Designing a minibinder against a Thioclava Hint domain protein

This site asks a binder to cover greasy side chains that lie right beside charged and polar ones. Tryptophan and leucines share the surface with arginines, an aspartate and a tyrosine, so shielding the first group from water risks stripping water from the second. The target is a Hedgehog/Intein (Hint) domain-containing protein from Thioclava sp. SK-1, and the sequence may represent just one domain of it. Every structure and binding outcome described here is computed, not measured.

Target sequence: MQLAQDMVVLTGIAQGATVSTLEGDLPVEYLTPGDRVITRSGARVLRAVTVTQVEAPMIRVQAGSLGHGRPGQDLLLGSETRVLLRDWRAKALFGRDQVLIEVAMLKDGRYVAEVSAHTNMFSLHFDMPEVIYVDGVELEADPEITCS

Starting minibinder, 92 residues: NNKRRSREDIEEEREELIREMEKLLELMEEEIKKGKGGNKVLKIFKKILEDIVEVLKQNDNDDFLYEYQPMYYFMKNMFENIVEIRKLAKKQ

A model of the two together, with the target as the first chain:
Amino acid sequence: MQLAQDMVVLTGIAQGATVSTLEGDLPVEYLTPGDRVITRSGARVLRAVTVTQVEAPMIRVQAGSLGHGRPGQDLLLGSETRVLLRDWRAKALFGRDQVLIEVAMLKDGRYVAEVSAHTNMFSLHFDMPEVIYVDGVELEADPEITCS
Amino acid sequence: NNKRRSREDIEEEREELIREMEKLLELMEEEIKKGKGGNKVLKIFKKILEDIVEVLKQNDNDDFLYEYQPMYYFMKNMFENIVEIRKLAKKQ
């Protein structure tokens, strides 16, 4: 009998996504503490990586569906992961040029949709809250797992 | 994807998207007249859809389909949610 180690992970990035670093765009599963990750605050040192195997509902963001060619490939995220919305919706719904919003709030049932997934989920931890670039999408790194 | 659809198939898809957008515009106009909650969003979406339809009718560039289909589905989904909320509020 397998141990019940399936935690509810509400934030994070599924395996296979690419993260922008000073060494180039790297698969998230290649990142290790000490790597220099590109953030909106400048390059920052990655302090820790949390990896959790999940079988859970997640949000699939189809390539290009957030405008400006973003994401560059299909992106699978925890439902509470906050992404920077910079397309027509930011102005239309919030009166702003950009807004951080939980990705689940962008569901349309087709291009941004809830799916059941079995994958490894990654969280990248820094000294301060950071916004990183994942397949061209700015999203908020979770400095620690806050939900359990 | 790597499969190329025929020119005729792509044009039919464009025409169907235009028809779907025009149908949604008619439904939005009816709901806007009611003046209930969410009306500001409906007016914004109506204007955006009108602009998209005009671009699609004036252009045969296939790239516009990929840009506008996600916009259409998001607006349609939100419109349906607004209508449902209005329906539930009216039952009181």

The starting binder meets the target with its second and third helices. Binder residues F45, I48, M71, F74 and M75 gather around target W88, while binder I44 and M78 touch target A92 and L93, respectively. Binder Q69, P70, Y73 and N77 face a target loop carrying D108, R110 and Y111. Each design below makes one replacement in the running best and is compared with it.

1. N77->A, in helix 3, increases predicted affinity. Both asparagine and alanine rest against target D108, and binder Y73 now reaches that aspartate too. Alanine favors a helix and takes less room, so it may steady this segment and let its neighbor settle closer. This design becomes the running best.

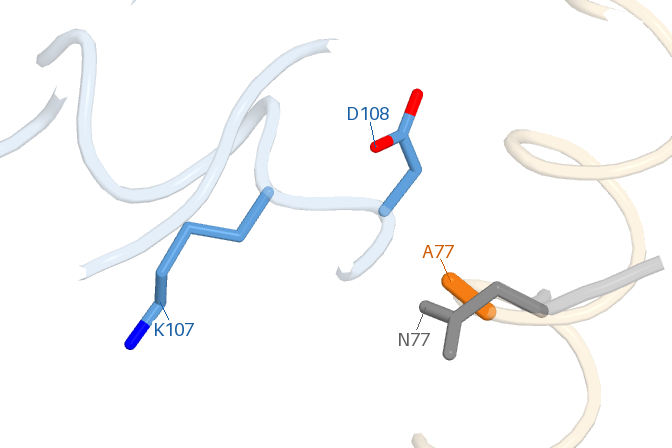
N77->A beside target K107 and D108, with the old side chain in gray, the new one in orange and target residues in blue. Dashes in these pictures mark polar contacts in a single prediction; some don't hold up in repeat predictions, and the text doesn't count them.

2. With F45->L in helix 2, the modelled interaction gets weaker. Phenylalanine spans target W88 and L93, whereas leucine reaches only W88. Both side chains are hydrophobic, so the likely problem is the lost reach across the patch. F45 stays.

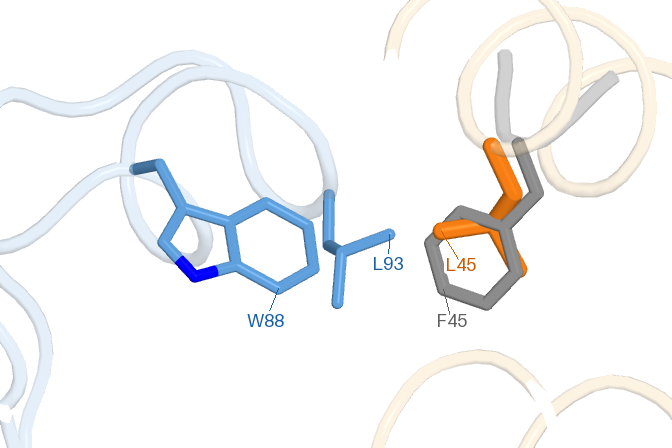
F45->L with target W88 and L93.

3. P70->V, in helix 3, scores above the running best. Valine keeps proline's contact with target Y111 and adds target S65. One turn away, binder Y66 gains hydrogen bonds to target Q62 and the backbone of A63, plus contact with G64. Proline lacks the backbone NH that helices use, so removing it may let this stretch sit better against the target loop. V70 is carried forward along with A77.

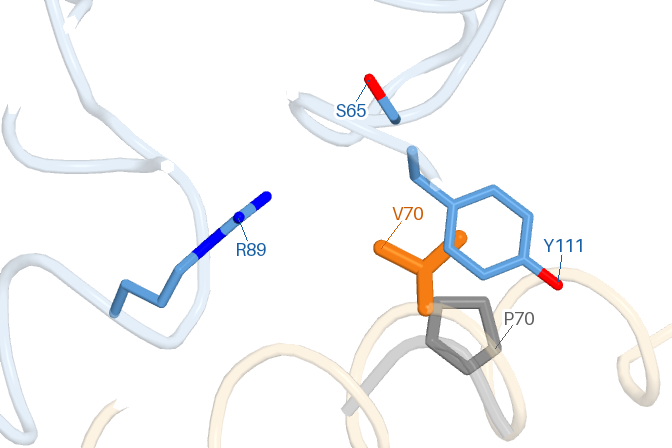
P70->V among target S65, R89 and Y111.

4. S6->T leaves predicted affinity about the same. This helix 1 position makes no lasting contact with the target as either serine or threonine, so the extra methyl has no obvious partner. The replacement is not kept.

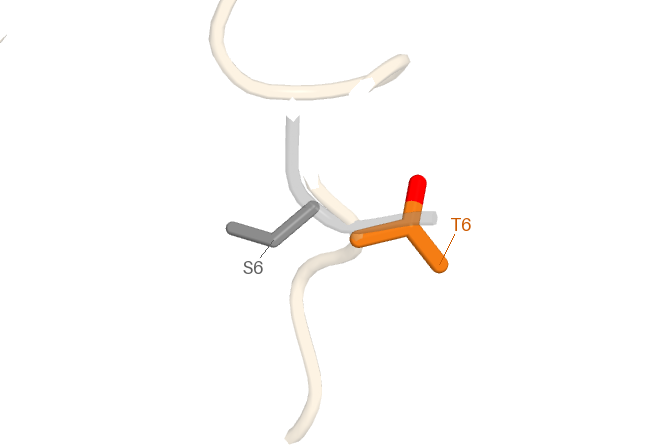
S6->T, with no target residue near enough to draw.

5. Predicted affinity is far lower with F74->N in helix 3. The phenylalanine ring lies among target W88, R89, L93 and L106. Asparagine still touches W88 and R89 and forms a hydrogen bond to the L106 backbone, but it loses L93, which binder M78 now contacts. The new hydrogen bond apparently cannot repay the loss of a large nonpolar ring, and F74 is retained.

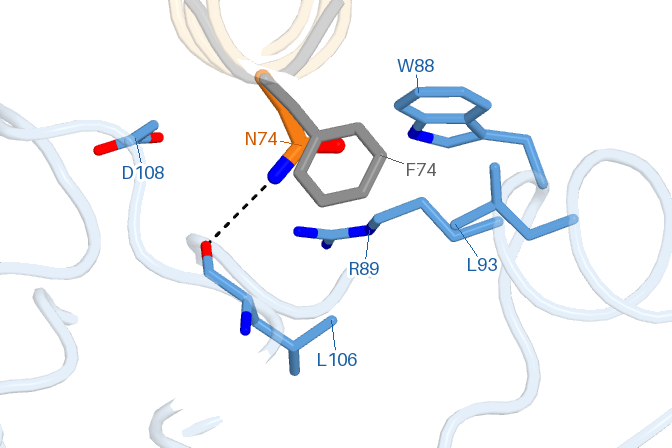
F74->N surrounded by target W88, R89, L93, L106 and D108.

6. V41->F, in helix 2, scores about level with the running best. Valine only grazes target L93, while phenylalanine makes proper contact with it. That leucine already meets binder F45 and F74, so further coverage may be worth little. V41 remains.

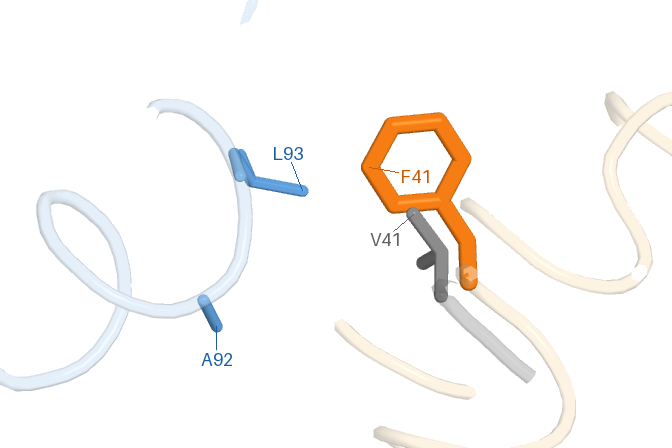
V41->F near target A92 and L93.

7. The modelled interaction is essentially unchanged by I48->L in helix 2. Either isomer leans on target W88, and binder V41 picks up contact with target L93 without an evident benefit. The position seems to tolerate different branching when size and hydrophobicity are preserved. The running best keeps I48.

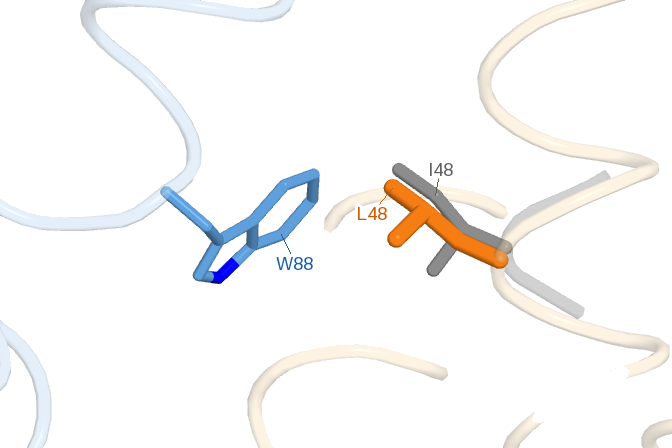
I48->L next to target W88.

8. V70->H is expected to hurt binding. Histidine retains the contacts with target S65 and Y111 and adds a hydrogen bond to target D108. However, binder Y66 loses its hydrogen bond to the target A63 backbone and its contact with G64, and binder Y73 loses touch with D108. The larger ring probably gains its own interaction at its neighbors' expense, so valine stays.

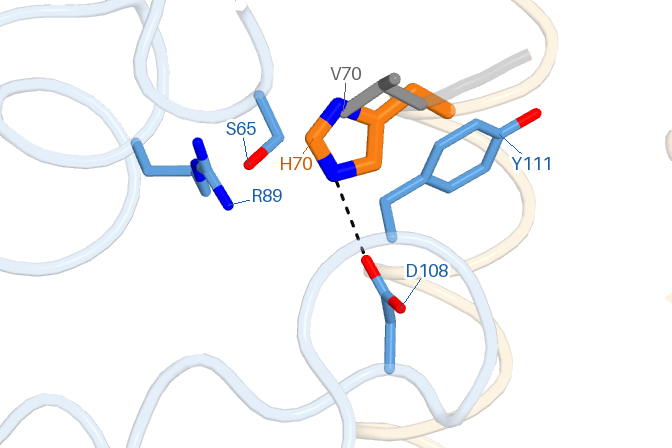
V70->H with target S65, R89, D108 and Y111.

9. After F74->L, predicted affinity decreases sharply. Leucine touches target W88, R89 and L106 and also D108, but misses L93. Binder F45 loses its contact with W88, while binder Y66 gains one with target S65. Hydrophobicity alone appears insufficient here: the length and flat face of phenylalanine may be needed to fill the space and support nearby contacts. The replacement is dropped.

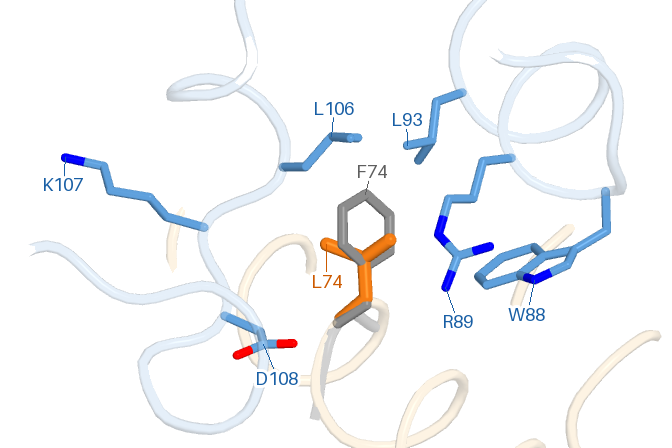
F74->L amid target W88, R89, L93, L106, K107 and D108.

10. N61->S makes no appreciable difference to predicted affinity. The residue sits in a binder loop, and neither small polar side chain engages the target consistently, which fits the neutral result. N61 is left in place.

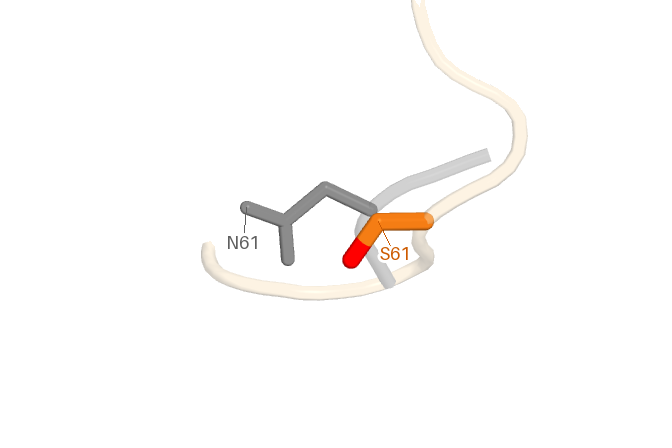
N61->S, where no target residue lies close enough to be shown.

11. With Y66->L in helix 3, the modelled interaction gets much weaker. Tyrosine hydrogen bonds to target Q62 and the A63 backbone while lying against G64 and Y111. Leucine keeps only the Y111 contact, being shorter and having no polar group. This suggests that Y66 is a major anchor, and that its engagement contributed to the gain in design 3. The tyrosine stays.

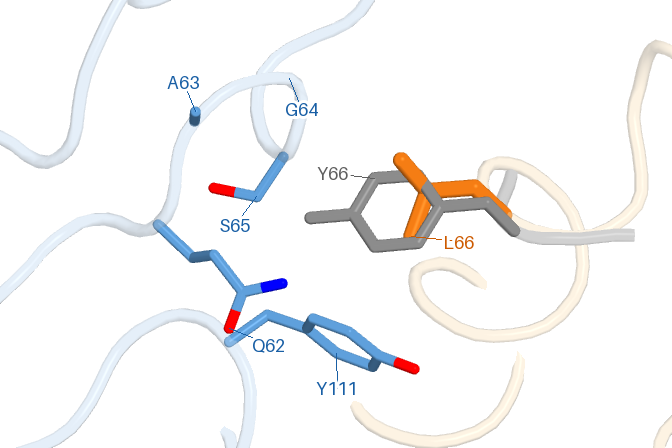
Y66->L alongside target Q62, A63, G64, S65 and Y111.

12. I48->E scores below the running best. Glutamate still touches target W88, so the contacts alone do not explain the drop. A plausible reason is the cost of partly shielding a carboxylate from water beside the indole ring, which would also fit the tolerance for uncharged leucine. I48 is retained.

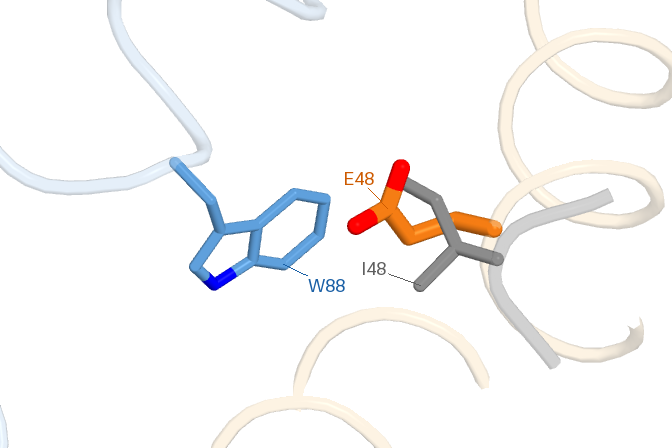
I48->E beside target W88.

13. Predicted affinity holds roughly steady with L25->I. Neither residue has a persistent target contact from this position in helix 1, and the binder seems to absorb the change in branching. It is not carried forward.

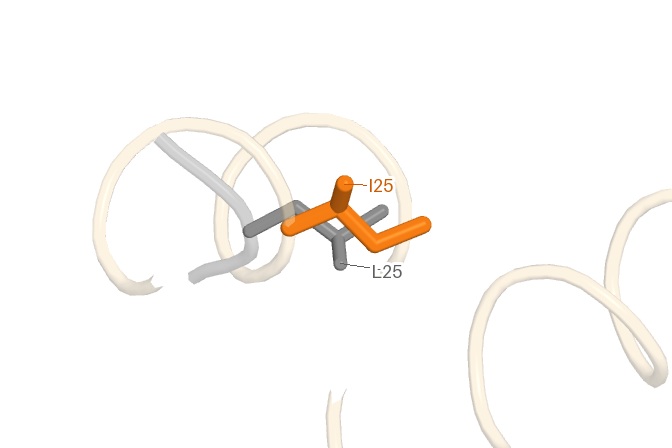
L25->I, without any target residue in drawing range.

14. F74->Y lowers predicted affinity. Tyrosine contacts target W88, R89, L93 and L106 just as phenylalanine does, so no lost partner accounts for the result. Its hydroxyl may be crowded, or buried without a hydrogen bond. Keeping the ring could explain why the penalty is smaller than with asparagine or leucine. Phenylalanine stays.

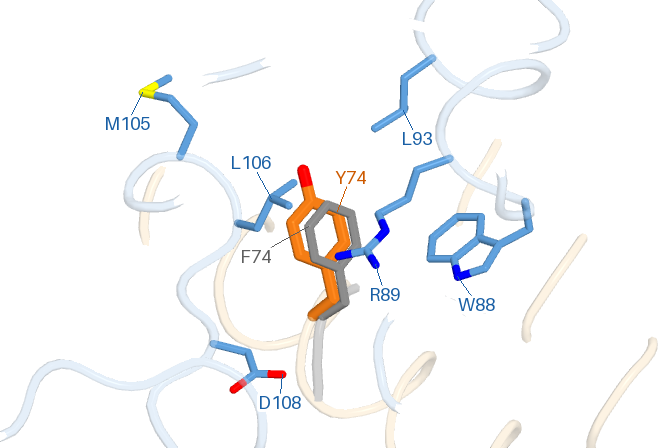
F74->Y among target W88, R89, L93, M105, L106 and D108.

15. V70->W weakens the modelled interaction. Tryptophan keeps target S65 and Y111 and extends to G67, W88 and R89, while binder V41 gains contact with target L93. The wider footprint does not explain a loss, but fitting so bulky a ring may introduce strain. Together with histidine, it suggests that this spot suits a compact side chain, and V70 remains.

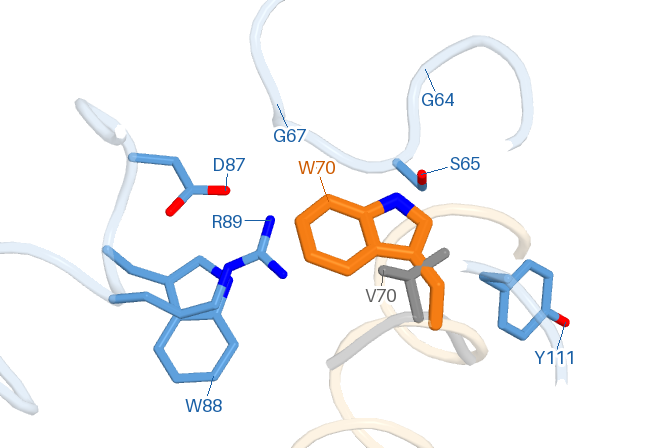
V70->W with nearby target residues including S65, G67, W88, R89 and Y111.

16. K23->E is expected neither to help nor to hurt. The replacement reverses a charge on helix 1, but neither lysine nor glutamate stays in contact with the target. The running best is unchanged.

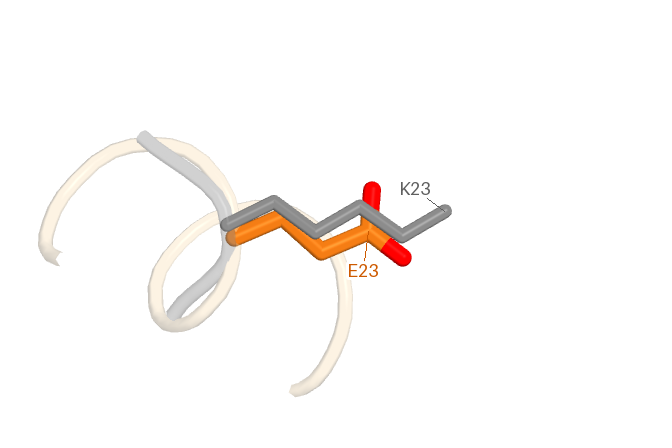
K23->E, too far from the target for any of its residues to appear.

The overall best is design 3, which carries N77->A/P70->V. Its predicted affinity is far higher than that of the starting binder, and its interface is modelled with confidence.

Final sequence: NNKRRSREDIEEEREELIREMEKLLELMEEEIKKGKGGNKVLKIFKKILEDIVEVLKQNDNDDFLYEYQVMYYFMKAMFENIVEIRKLAKKQ

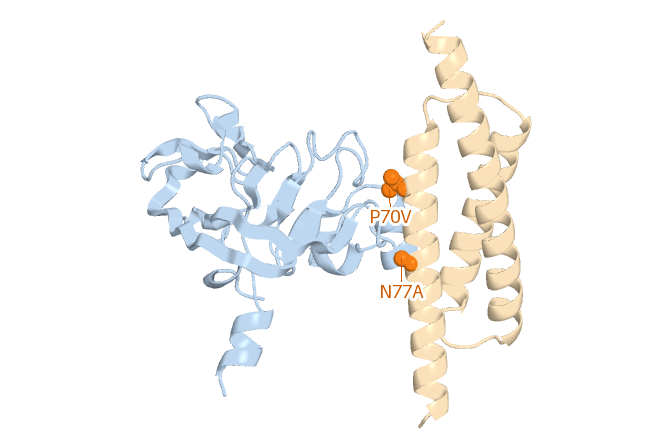
The whole final complex, with the target in pale blue, the binder in pale orange and the side chains changed by N77->A/P70->V as orange spheres.

The predictions favor a binder that holds two neighboring regions of this target. For the hydrophobic patch around target W88, L93 and L106, they favor phenylalanine at binder position 74, where even tyrosine falls short. Supporting it are a phenylalanine at 45 that bridges W88 and L93, and isoleucine or leucine at 48. Binder I44, M71 and M75 also line this region, although their preferences are untested.

For the target loops spanning Q62 to S65 and D108 to Y111, the predictions favor a hydrogen-bonding tyrosine at binder position 66, a compact valine at 70 and a small alanine at 77, with the untested Q69 and Y73 adding contact. They disfavor proline or bulky aromatic rings at 70, a negative charge at 48, and trading the aromatic residues at 45, 66 or 74 for smaller side chains. The replacements tried away from the interface change little, and an extra contact or hydrogen bond is no guarantee of higher predicted affinity, especially when it disturbs the contacts of F74 or Y66.